Interviewer: Which surface of the target does the binder cover?

Designer: The target is an acylphosphatase from an unclassified Helicobacter. The binder, a nanobody, covers one face of a helix and the exposed edge of the neighbouring strand. All structures and binding changes here are computed predictions, not laboratory measurements.

Interviewer: The target sequence is: MTKTIKITITGKVQGVGYRKFSKANADTLGITGTSKNLADGSVEIYAQGEQAPLDTFLDLLKTGPQRANVNDLKCEAIAGKHFSHFEILE

The starting nanobody is: QVQLQESGGGLVQTGGSLRLSCKASGRSISTYIVAWSRQAPGKQREFVASISDGGRVTYYSGSVKGRFTVSRDNAKETVYLQMNDLKPEDSAVYYCAATQRPGGWSRLELYDYWGRGTQVTVSS

A model of the two together, with the target as the first chain:
Amino acid sequence: MTKTIKITITGKVQGVGYRKFSKANADTLGITGTSKNLADGSVEIYAQGEQAPLDTFLDLLKTGPQRANVNDLKCEAIAGKHFSHFEILE
Amino acid sequence: QVQLQESGGGLVQTGGSLRLSCKASGRSISTYIVAWSRQAPGKQREFVASISDGGRVTYYSGSVKGRFTVSRDNAKETVYLQMNDLKPEDSAVYYCAATQRPGGWSRLELYDYWGRGTQVTVSS
Repeated sequence: MTKTIKITITGKVQGVGYRKFSKANADTLGITGTSKNLADGSVEIYAQGEQAPLDTFLDLLKTGPQRANVNDLKCEAIAGKHFSHFEILE
Repeated sequence: QVQLQESGGGLVQTGGSLRLSCKASGRSISTYIVAWSRQAPGKQREFVASISDGGRVTYYSGSVKGRFTVSRDNAKETVYLQMNDLKPEDSAVYYCAATQRPGGWSRLELYDYWGRGTQVTVSS
């Protein structure tokens, strides 16, 4: 019932409030995990929660915040490690 | 109504590759989310991968972990599943399915149109 997905987002997604956007929406949807800027310019998100909230979260991430330009969003279901809250990583 | 037909299945050795095609007719596939699913004998149908109407969002099940790639060519009304590093447990009938419903990423119950399937058999 609880699922964990790894999401990789490319485009103009760093320095545009993407991680803050992801945390705000994750907290509202009851999703735990992390959001991190990667060295290649992408954003990596681990998201853990129920299926329907996760699908809603993916729809929101596809749009992103106003300043972002999302090129691609790749999702992979993974074996869960536990996340107690949603955290923006360094 | 959109009609879907899979092709590209066959017999392949472990470690091999296949590319499946899902050809749409009747109505343009360009506004549909498309999923690949599979069903092995005695097992329930399982989600494999999906791709958004614009092709910008892809979603993969954990079972195919980095080995499969879904893509689409709307001009050809076709969605593809590139399957690499195939394993015997990938043997199944593969189906493509289409929906316009939001949130139909991995939730196969949201998919309205289904193809007839193509058999993939991976030998050891």

How do they meet?

Designer: Numbering runs sequentially along each chain, without an antibody scheme. The binder's Arg56, Thr58 and Tyr60, in and just after CDR2, form backbone hydrogen bonds with the target strand at Leu73, Cys75 and Ala77. CDR3 lies on the helix, where the binder's Trp105 rests against the target's Asp55 and Leu58 and hydrogen-bonds to Asp59. This is our initial working design.

Interviewer: What happens on changing arginine 107 to isoleucine?

Designer: This CDR3 arginine lies against the target's Gln51 and forms a salt bridge with its Asp55. Predicted affinity falls sharply, and the mutant has no reliable docked position. Isoleucine probably offers too little reach and no charge to pair with the aspartate.

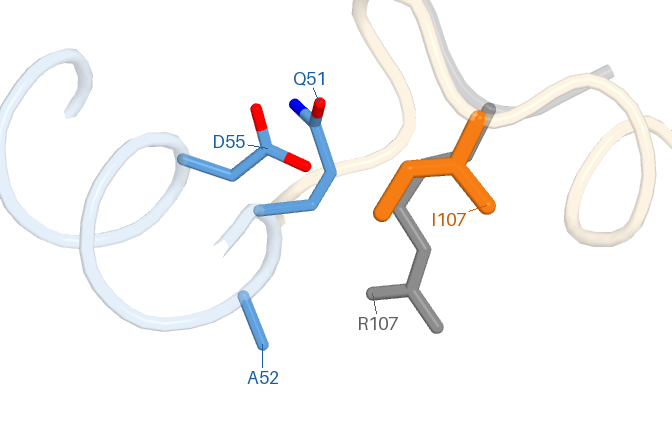
Arginine 107 to isoleucine beside the target's Gln51, Ala52 and Asp55, with the old side chain gray, the new one orange and target residues blue. Only one of the repeated predictions is pictured each time, with dashes for its possible hydrogen bonds; some don't hold up in repeat predictions, and the text doesn't count them.

Interviewer: And glycine 103 to arginine, with serine 106 to lysine?

Designer: In CDR3, Gly103 only grazes the target's Asp55 and Asp59, while Ser106 hydrogen-bonds to its Gln51. There is a large decrease in predicted affinity, and the complex becomes uncertain. Lysine may not fit where the small serine does, but the two changes cannot be separated here.

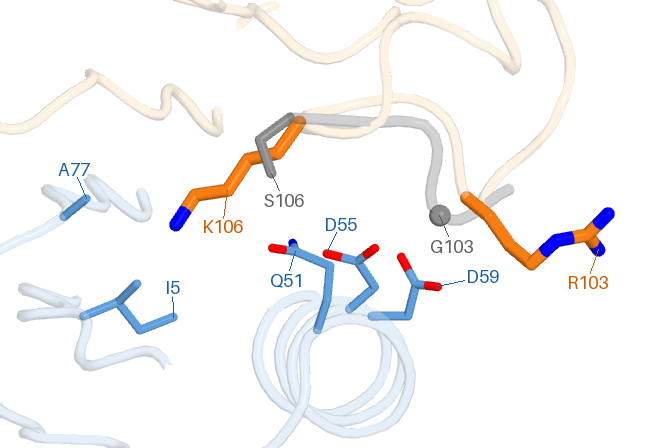
Glycine 103 to arginine and serine 106 to lysine, near the target's Gln51, Asp55 and Asp59.

Interviewer: What about serine 52 to isoleucine, with arginine 107 to lysine?

Designer: Ser52, in CDR2, has no consistent target contact, and Arg107 pairs with the target's Asp55. Predicted affinity falls. Ile52 just brushes the target's Lys62, and Lys107 still meets Gln51 but makes no salt bridge. The binder also loses its Asp53 bridge to Lys62, Arg56 contact with Asn71 and Trp105 hydrogen bond to Asp59. Lysine may be a poor substitute for arginine's broad charged tip, though Ile52 could share the blame.

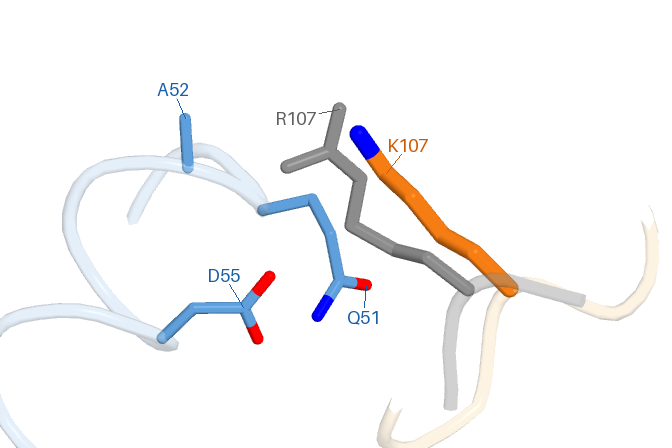
Arginine 107 to lysine, with the target's Gln51, Ala52 and Asp55.

Interviewer: How does arginine 107 to tyrosine fare?

Designer: It replaces the side chain spanning the target's Gln51 and Asp55, and predicted affinity decreases steeply. No dependable pose emerges. Tyrosine can donate a hydrogen bond, but that apparently cannot replace a flexible, charged partner for the aspartate.

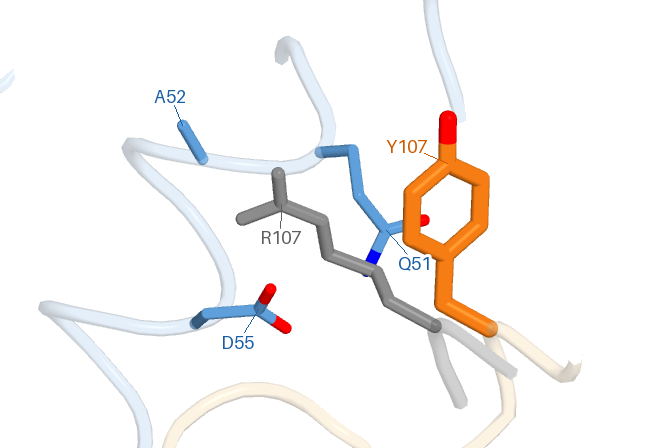
Arginine 107 to tyrosine, next to the target's Gln51, Ala52 and Asp55.

Interviewer: What does tyrosine 59 to glutamine do?

Designer: This CDR2 ring sits on the target's Leu58 and Cys75, between helix and strand. Predicted affinity falls a long way, leaving the binder's placement unclear. Glutamine likely covers that hydrophobic patch poorly.

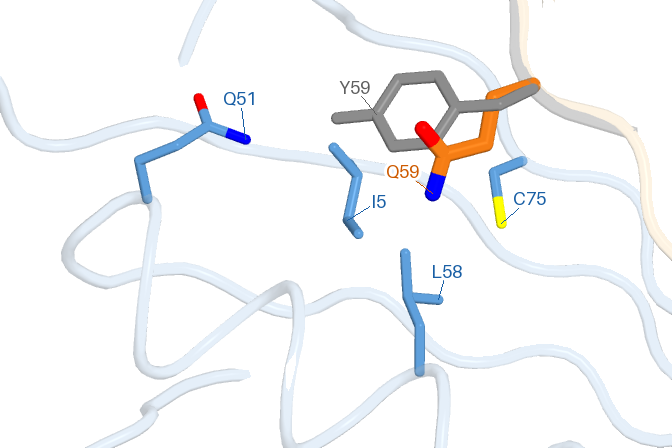
Tyrosine 59 to glutamine, with the target's Ile5, Leu58 and Cys75.

Interviewer: And aspartate 53 to leucine?

Designer: Asp53, in CDR2, forms a salt bridge with the target's Lys62. The mutant shows a large fall in predicted affinity and no settled pose. Leucine cannot pair with lysine, but it might also disturb the loop's shape, so the bridge need not be the explanation.

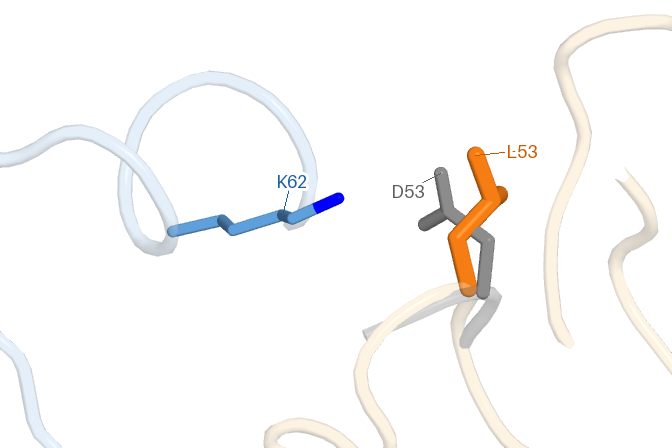
Aspartate 53 to leucine, near the target's Lys62.

Interviewer: What about aspartate 53 to proline, with proline 102 to glutamate?

Designer: Asp53 pairs with the target's Lys62, and Pro102, in CDR3, has only a glancing contact with its Asp59. Predicted affinity decreases greatly, without a trustworthy complex. Proline could distort CDR2, or glutamate could be repelled by the acidic helix.

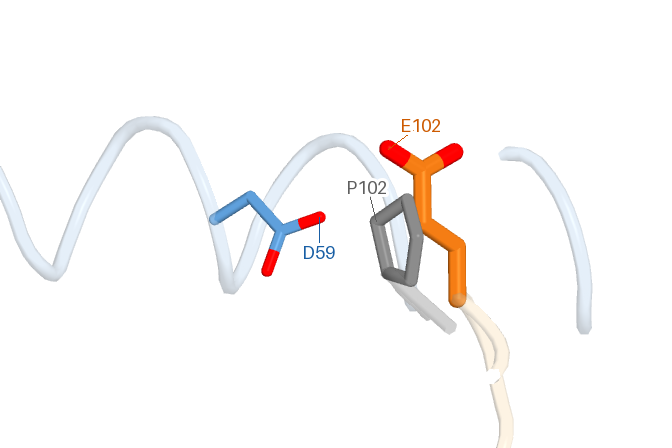
Proline 102 to glutamate, near the target's Asp59.

Interviewer: Suppose we change aspartate 53 to asparagine and tyrosine 59 to asparagine?

Designer: The first residue bridges to the target's Lys62, and the second covers its Leu58 and Cys75. Again predicted affinity falls sharply, and the docking is unresolved. Shrinking the ring to a polar amide may be enough, so this says little about Asn53 alone.

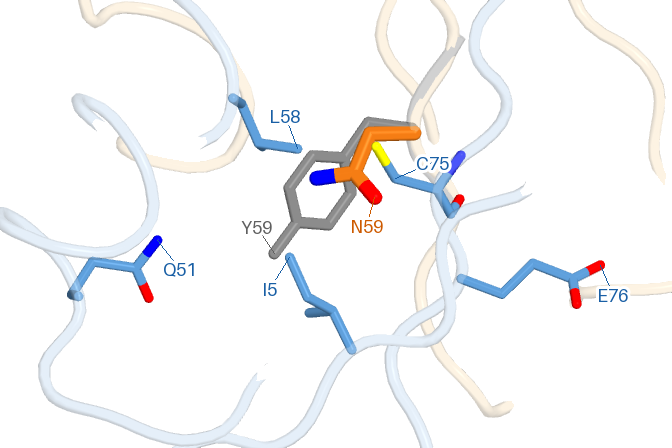
Tyrosine 59 to asparagine, with the target's Ile5, Leu58 and Cys75.

Interviewer: How about tyrosine 59 to histidine?

Designer: A different ring now takes the place of the one on the target's Leu58 and Cys75. The decrease in predicted affinity is large, and no convincing pose remains. Histidine is smaller and more polar, which suggests that the patch needs a broad hydrophobic face.

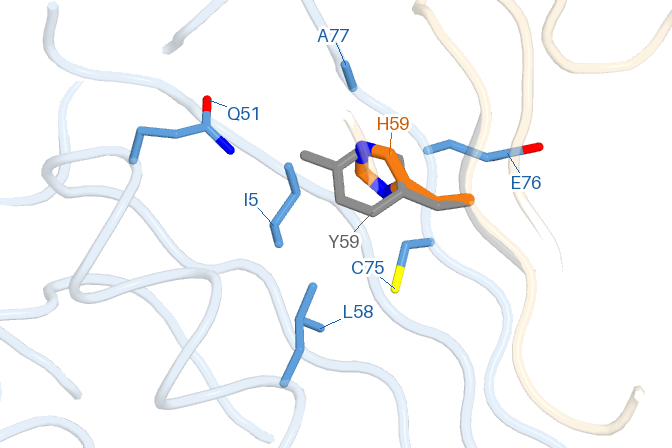
Tyrosine 59 to histidine, beside the target's Ile5, Leu58 and Cys75.

Interviewer: And arginine 107 to phenylalanine?

Designer: The arginine contacts the target's Gln51 and Asp55. Without it, predicted affinity falls steeply and the binder cannot be placed with confidence. As with isoleucine and tyrosine, the likely problem is an uncharged side chain facing an acid.

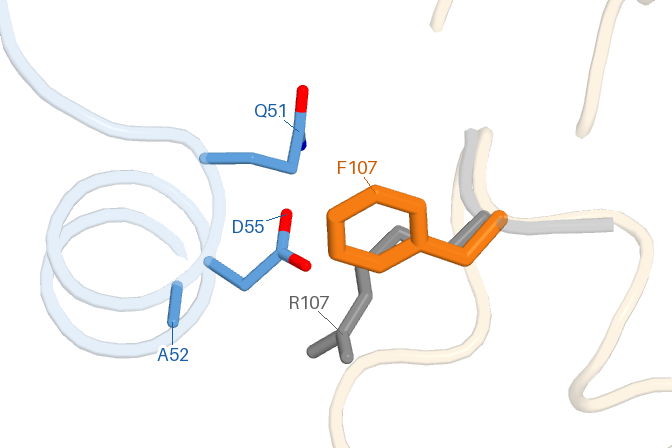
Arginine 107 to phenylalanine, with the target's Gln51, Ala52 and Asp55.

Interviewer: What follows from threonine 58 to asparagine?

Designer: The binder's Thr58 pairs its backbone with the target's Leu73 and Cys75. Predicted affinity decreases. Asn58 keeps that pairing, so the contacts do not explain the result. Threonine's branched side chain favors an extended strand, and perhaps asparagine supports that shape less well.

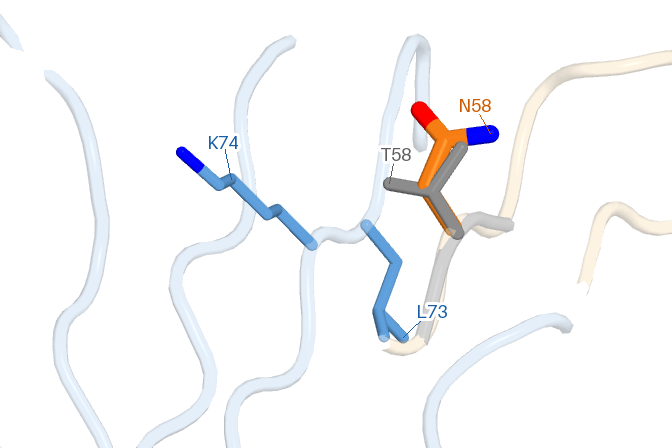
Threonine 58 to asparagine, alongside the target's Leu73 and Lys74.

Interviewer: What about valine 57 to alanine?

Designer: Val57, in CDR2, nestles against the target's Lys62 and Leu73. Predicted affinity rises, and this mutant becomes the working design. Alanine retains both contacts, while the binder's Trp105 gains the target's Leu73 and Arg107 gains its Ala52. The smaller side chain probably lets the surfaces settle closer. The Asp53 bridge to Lys62 disappears, so it seems dispensable.

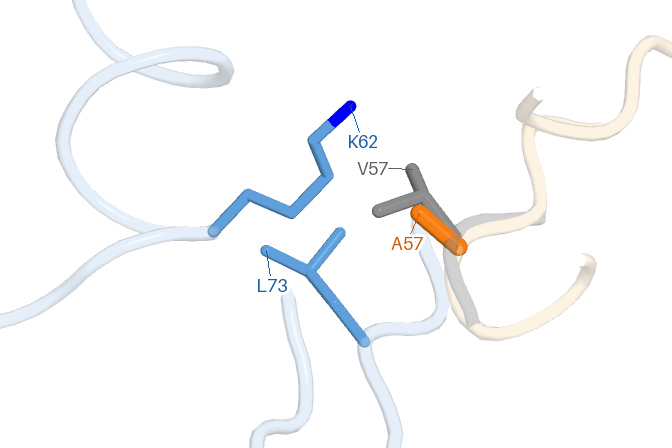
Valine 57 to alanine, against the target's Lys62 and Leu73.

Interviewer: And glycine 55 to lysine?

Designer: This CDR2 glycine has no regular contact with the target. Predicted affinity increases, so Lys55 joins Ala57 in the working design. The lysine lies against Val70 in the target loop leading into the strand. The binder's Asp53 regains its bridge to Lys62, while Arg56 loses a hydrogen bond to Val70's backbone. Lysine's length plausibly extends the interface at this edge.

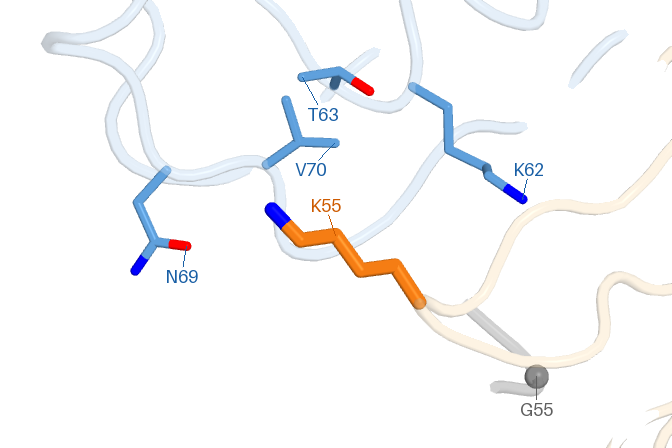
Glycine 55 to lysine, with the target's Lys62, Thr63, Asn69 and Val70.

Interviewer: What does alanine 57 to isoleucine do?

Designer: Ala57 touches the target's Lys62 and Leu73. Predicted affinity falls markedly. Isoleucine touches both too, but the binder loses its Asp53 bridge, its Trp105 contact with Leu73, and a hydrogen bond from Gly103's backbone to the target's Asp59. With alanine ahead of both valine and isoleucine, bulk here seems to wedge the partners apart.

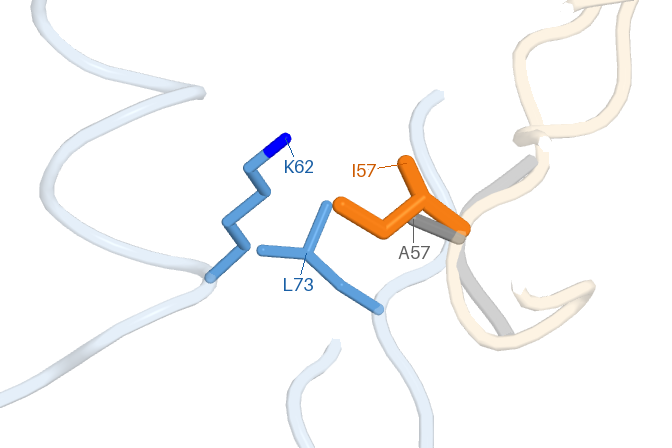
Alanine 57 to isoleucine, against the target's Lys62 and Leu73.

Interviewer: How does glycine 103 to asparagine fare?

Designer: In the working design, Gly103 hydrogen-bonds through its backbone to the target's Asp59. The result is a decrease in predicted affinity. Asn103 instead leans on the target's Asp55 and bonds to the backbone of its Thr56. Those contacts may not make up for losing the link to Asp59.

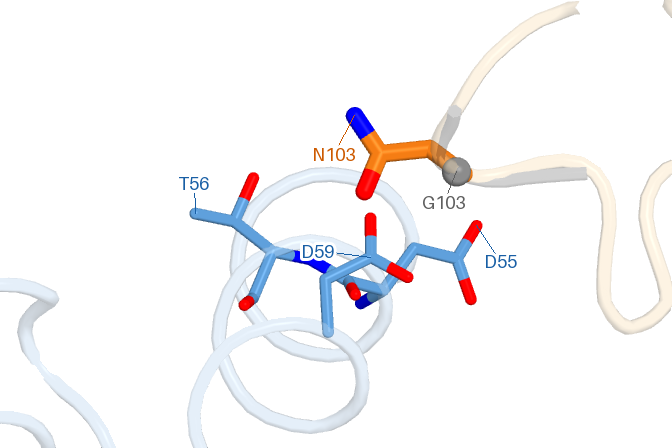
Glycine 103 to asparagine, by the target's Asp55, Thr56 and Asp59.

Interviewer: And glycine 103 to arginine, with glycine 104 to alanine?

Designer: Gly103 has that backbone bond to the target's Asp59, and Gly104 has no lasting contact. Predicted affinity rises, and both changes enter the working design. Arg103 lies across the target's Asp55, Thr56 and Asp59, hydrogen-bonding to Thr56 and forming a salt bridge with Asp59. The binder's Asp53 and Trp105 both lose contact with Lys62.

Arginine suits this acidic surface, and Ala104, which still makes no steady contact, might stiffen the loop, but neither can be credited alone. The earlier fall with Arg103 may therefore reflect Lys106 or the different surrounding sequence.

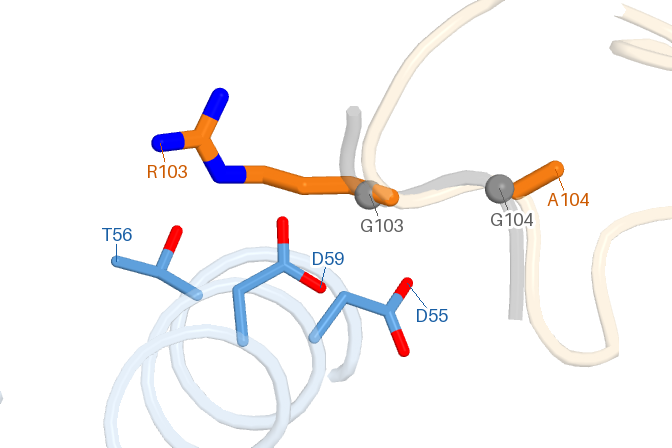
Glycine 103 to arginine and glycine 104 to alanine, near the target's Asp55, Thr56 and Asp59.

Interviewer: What about threonine 58 to alanine, with tryptophan 105 to histidine?

Designer: Thr58 pairs with the target strand at Leu73 and Cys75. Trp105 covers the target's Asp55, Leu58 and Leu73, and hydrogen-bonds to Asp59 and the backbone of Asp55. Predicted affinity decreases sharply, with no well-defined complex. Histidine probably underfills the tryptophan's site, and alanine may loosen the strand, though their shares are unknown.

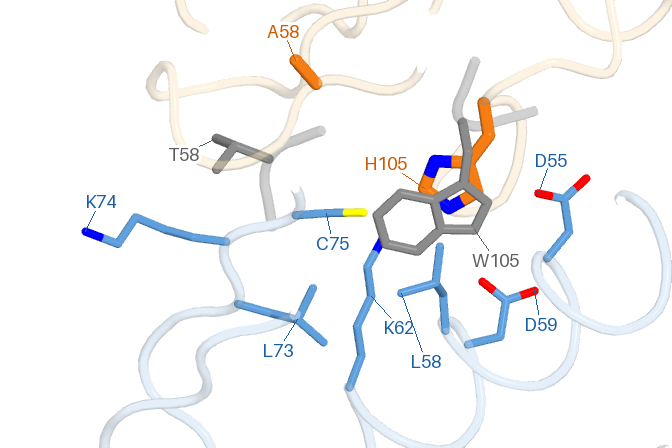
Threonine 58 to alanine and tryptophan 105 to histidine, with the target's Asp55, Leu58, Asp59, Leu73 and Cys75.

Interviewer: And tyrosine 59 to lysine, with serine 106 to arginine?

Designer: Tyr59 rests on the target's Leu58 and Cys75, and Ser106 bonds to its Gln51. A large fall in predicted affinity follows, and the pose is in doubt. Either a charge on the hydrophobic patch or crowding near Gln51 could be responsible.

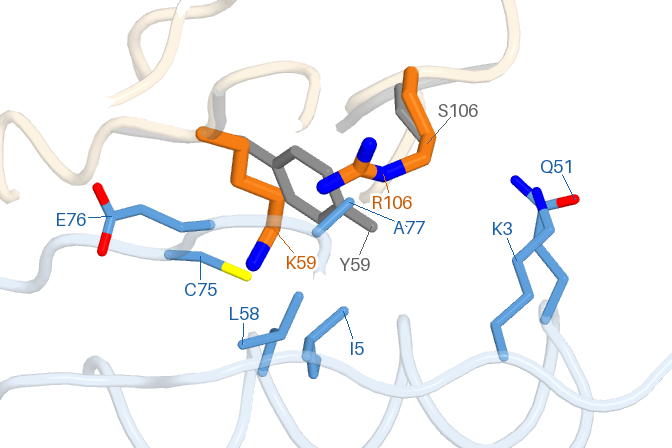
Tyrosine 59 to lysine and serine 106 to arginine, near the target's Ile5, Gln51, Leu58 and Cys75.

Interviewer: Which design comes out best overall?

Designer: The one carrying glycine 55 to lysine, valine 57 to alanine, glycine 103 to arginine and glycine 104 to alanine. Its predicted affinity is far above the start, and its modelled interface is confident. Here the binder's Lys55 hydrogen-bonds to the backbone of the target's Val70, and Arg56 forms a salt bridge with Asp72.

Its sequence is: QVQLQESGGGLVQTGGSLRLSCKASGRSISTYIVAWSRQAPGKQREFVASISDGKRATYYSGSVKGRFTVSRDNAKETVYLQMNDLKPEDSAVYYCAATQRPRAWSRLELYDYWGRGTQVTVSS

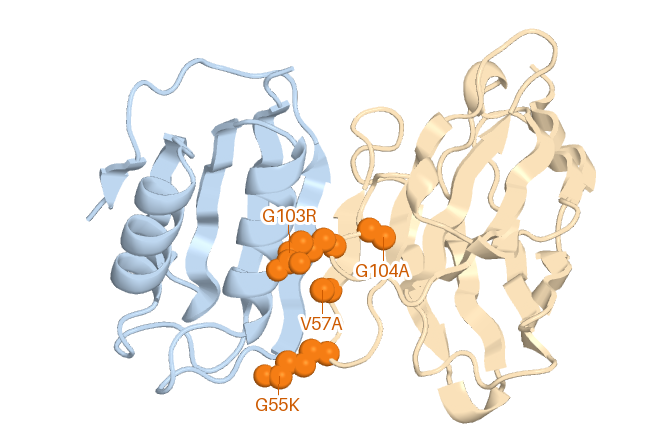
The whole final complex, with the target pale blue, the binder pale orange and side chains that differ from the start as orange spheres.

Interviewer: So what does this target want from a binder?

Designer: The predictions favor backbone pairing with the target's edge strand through binder positions 56, 58 and 60, with threonine at 58, a small residue at 57 and lysine at 55. They favor large aromatics, Tyr59 and Trp105, over the hydrophobic patch around the target's Leu58. For the acidic helix they favor Arg107 facing Asp55, and Arg103, accompanied by Ala104, facing Asp59.

They argue against bulk at binder position 57, smaller polar residues at 59 and uncharged ones at 107. Asp53 is best kept even though its salt bridge comes and goes. So is Ser106, although long basic residues there appear only alongside other changes.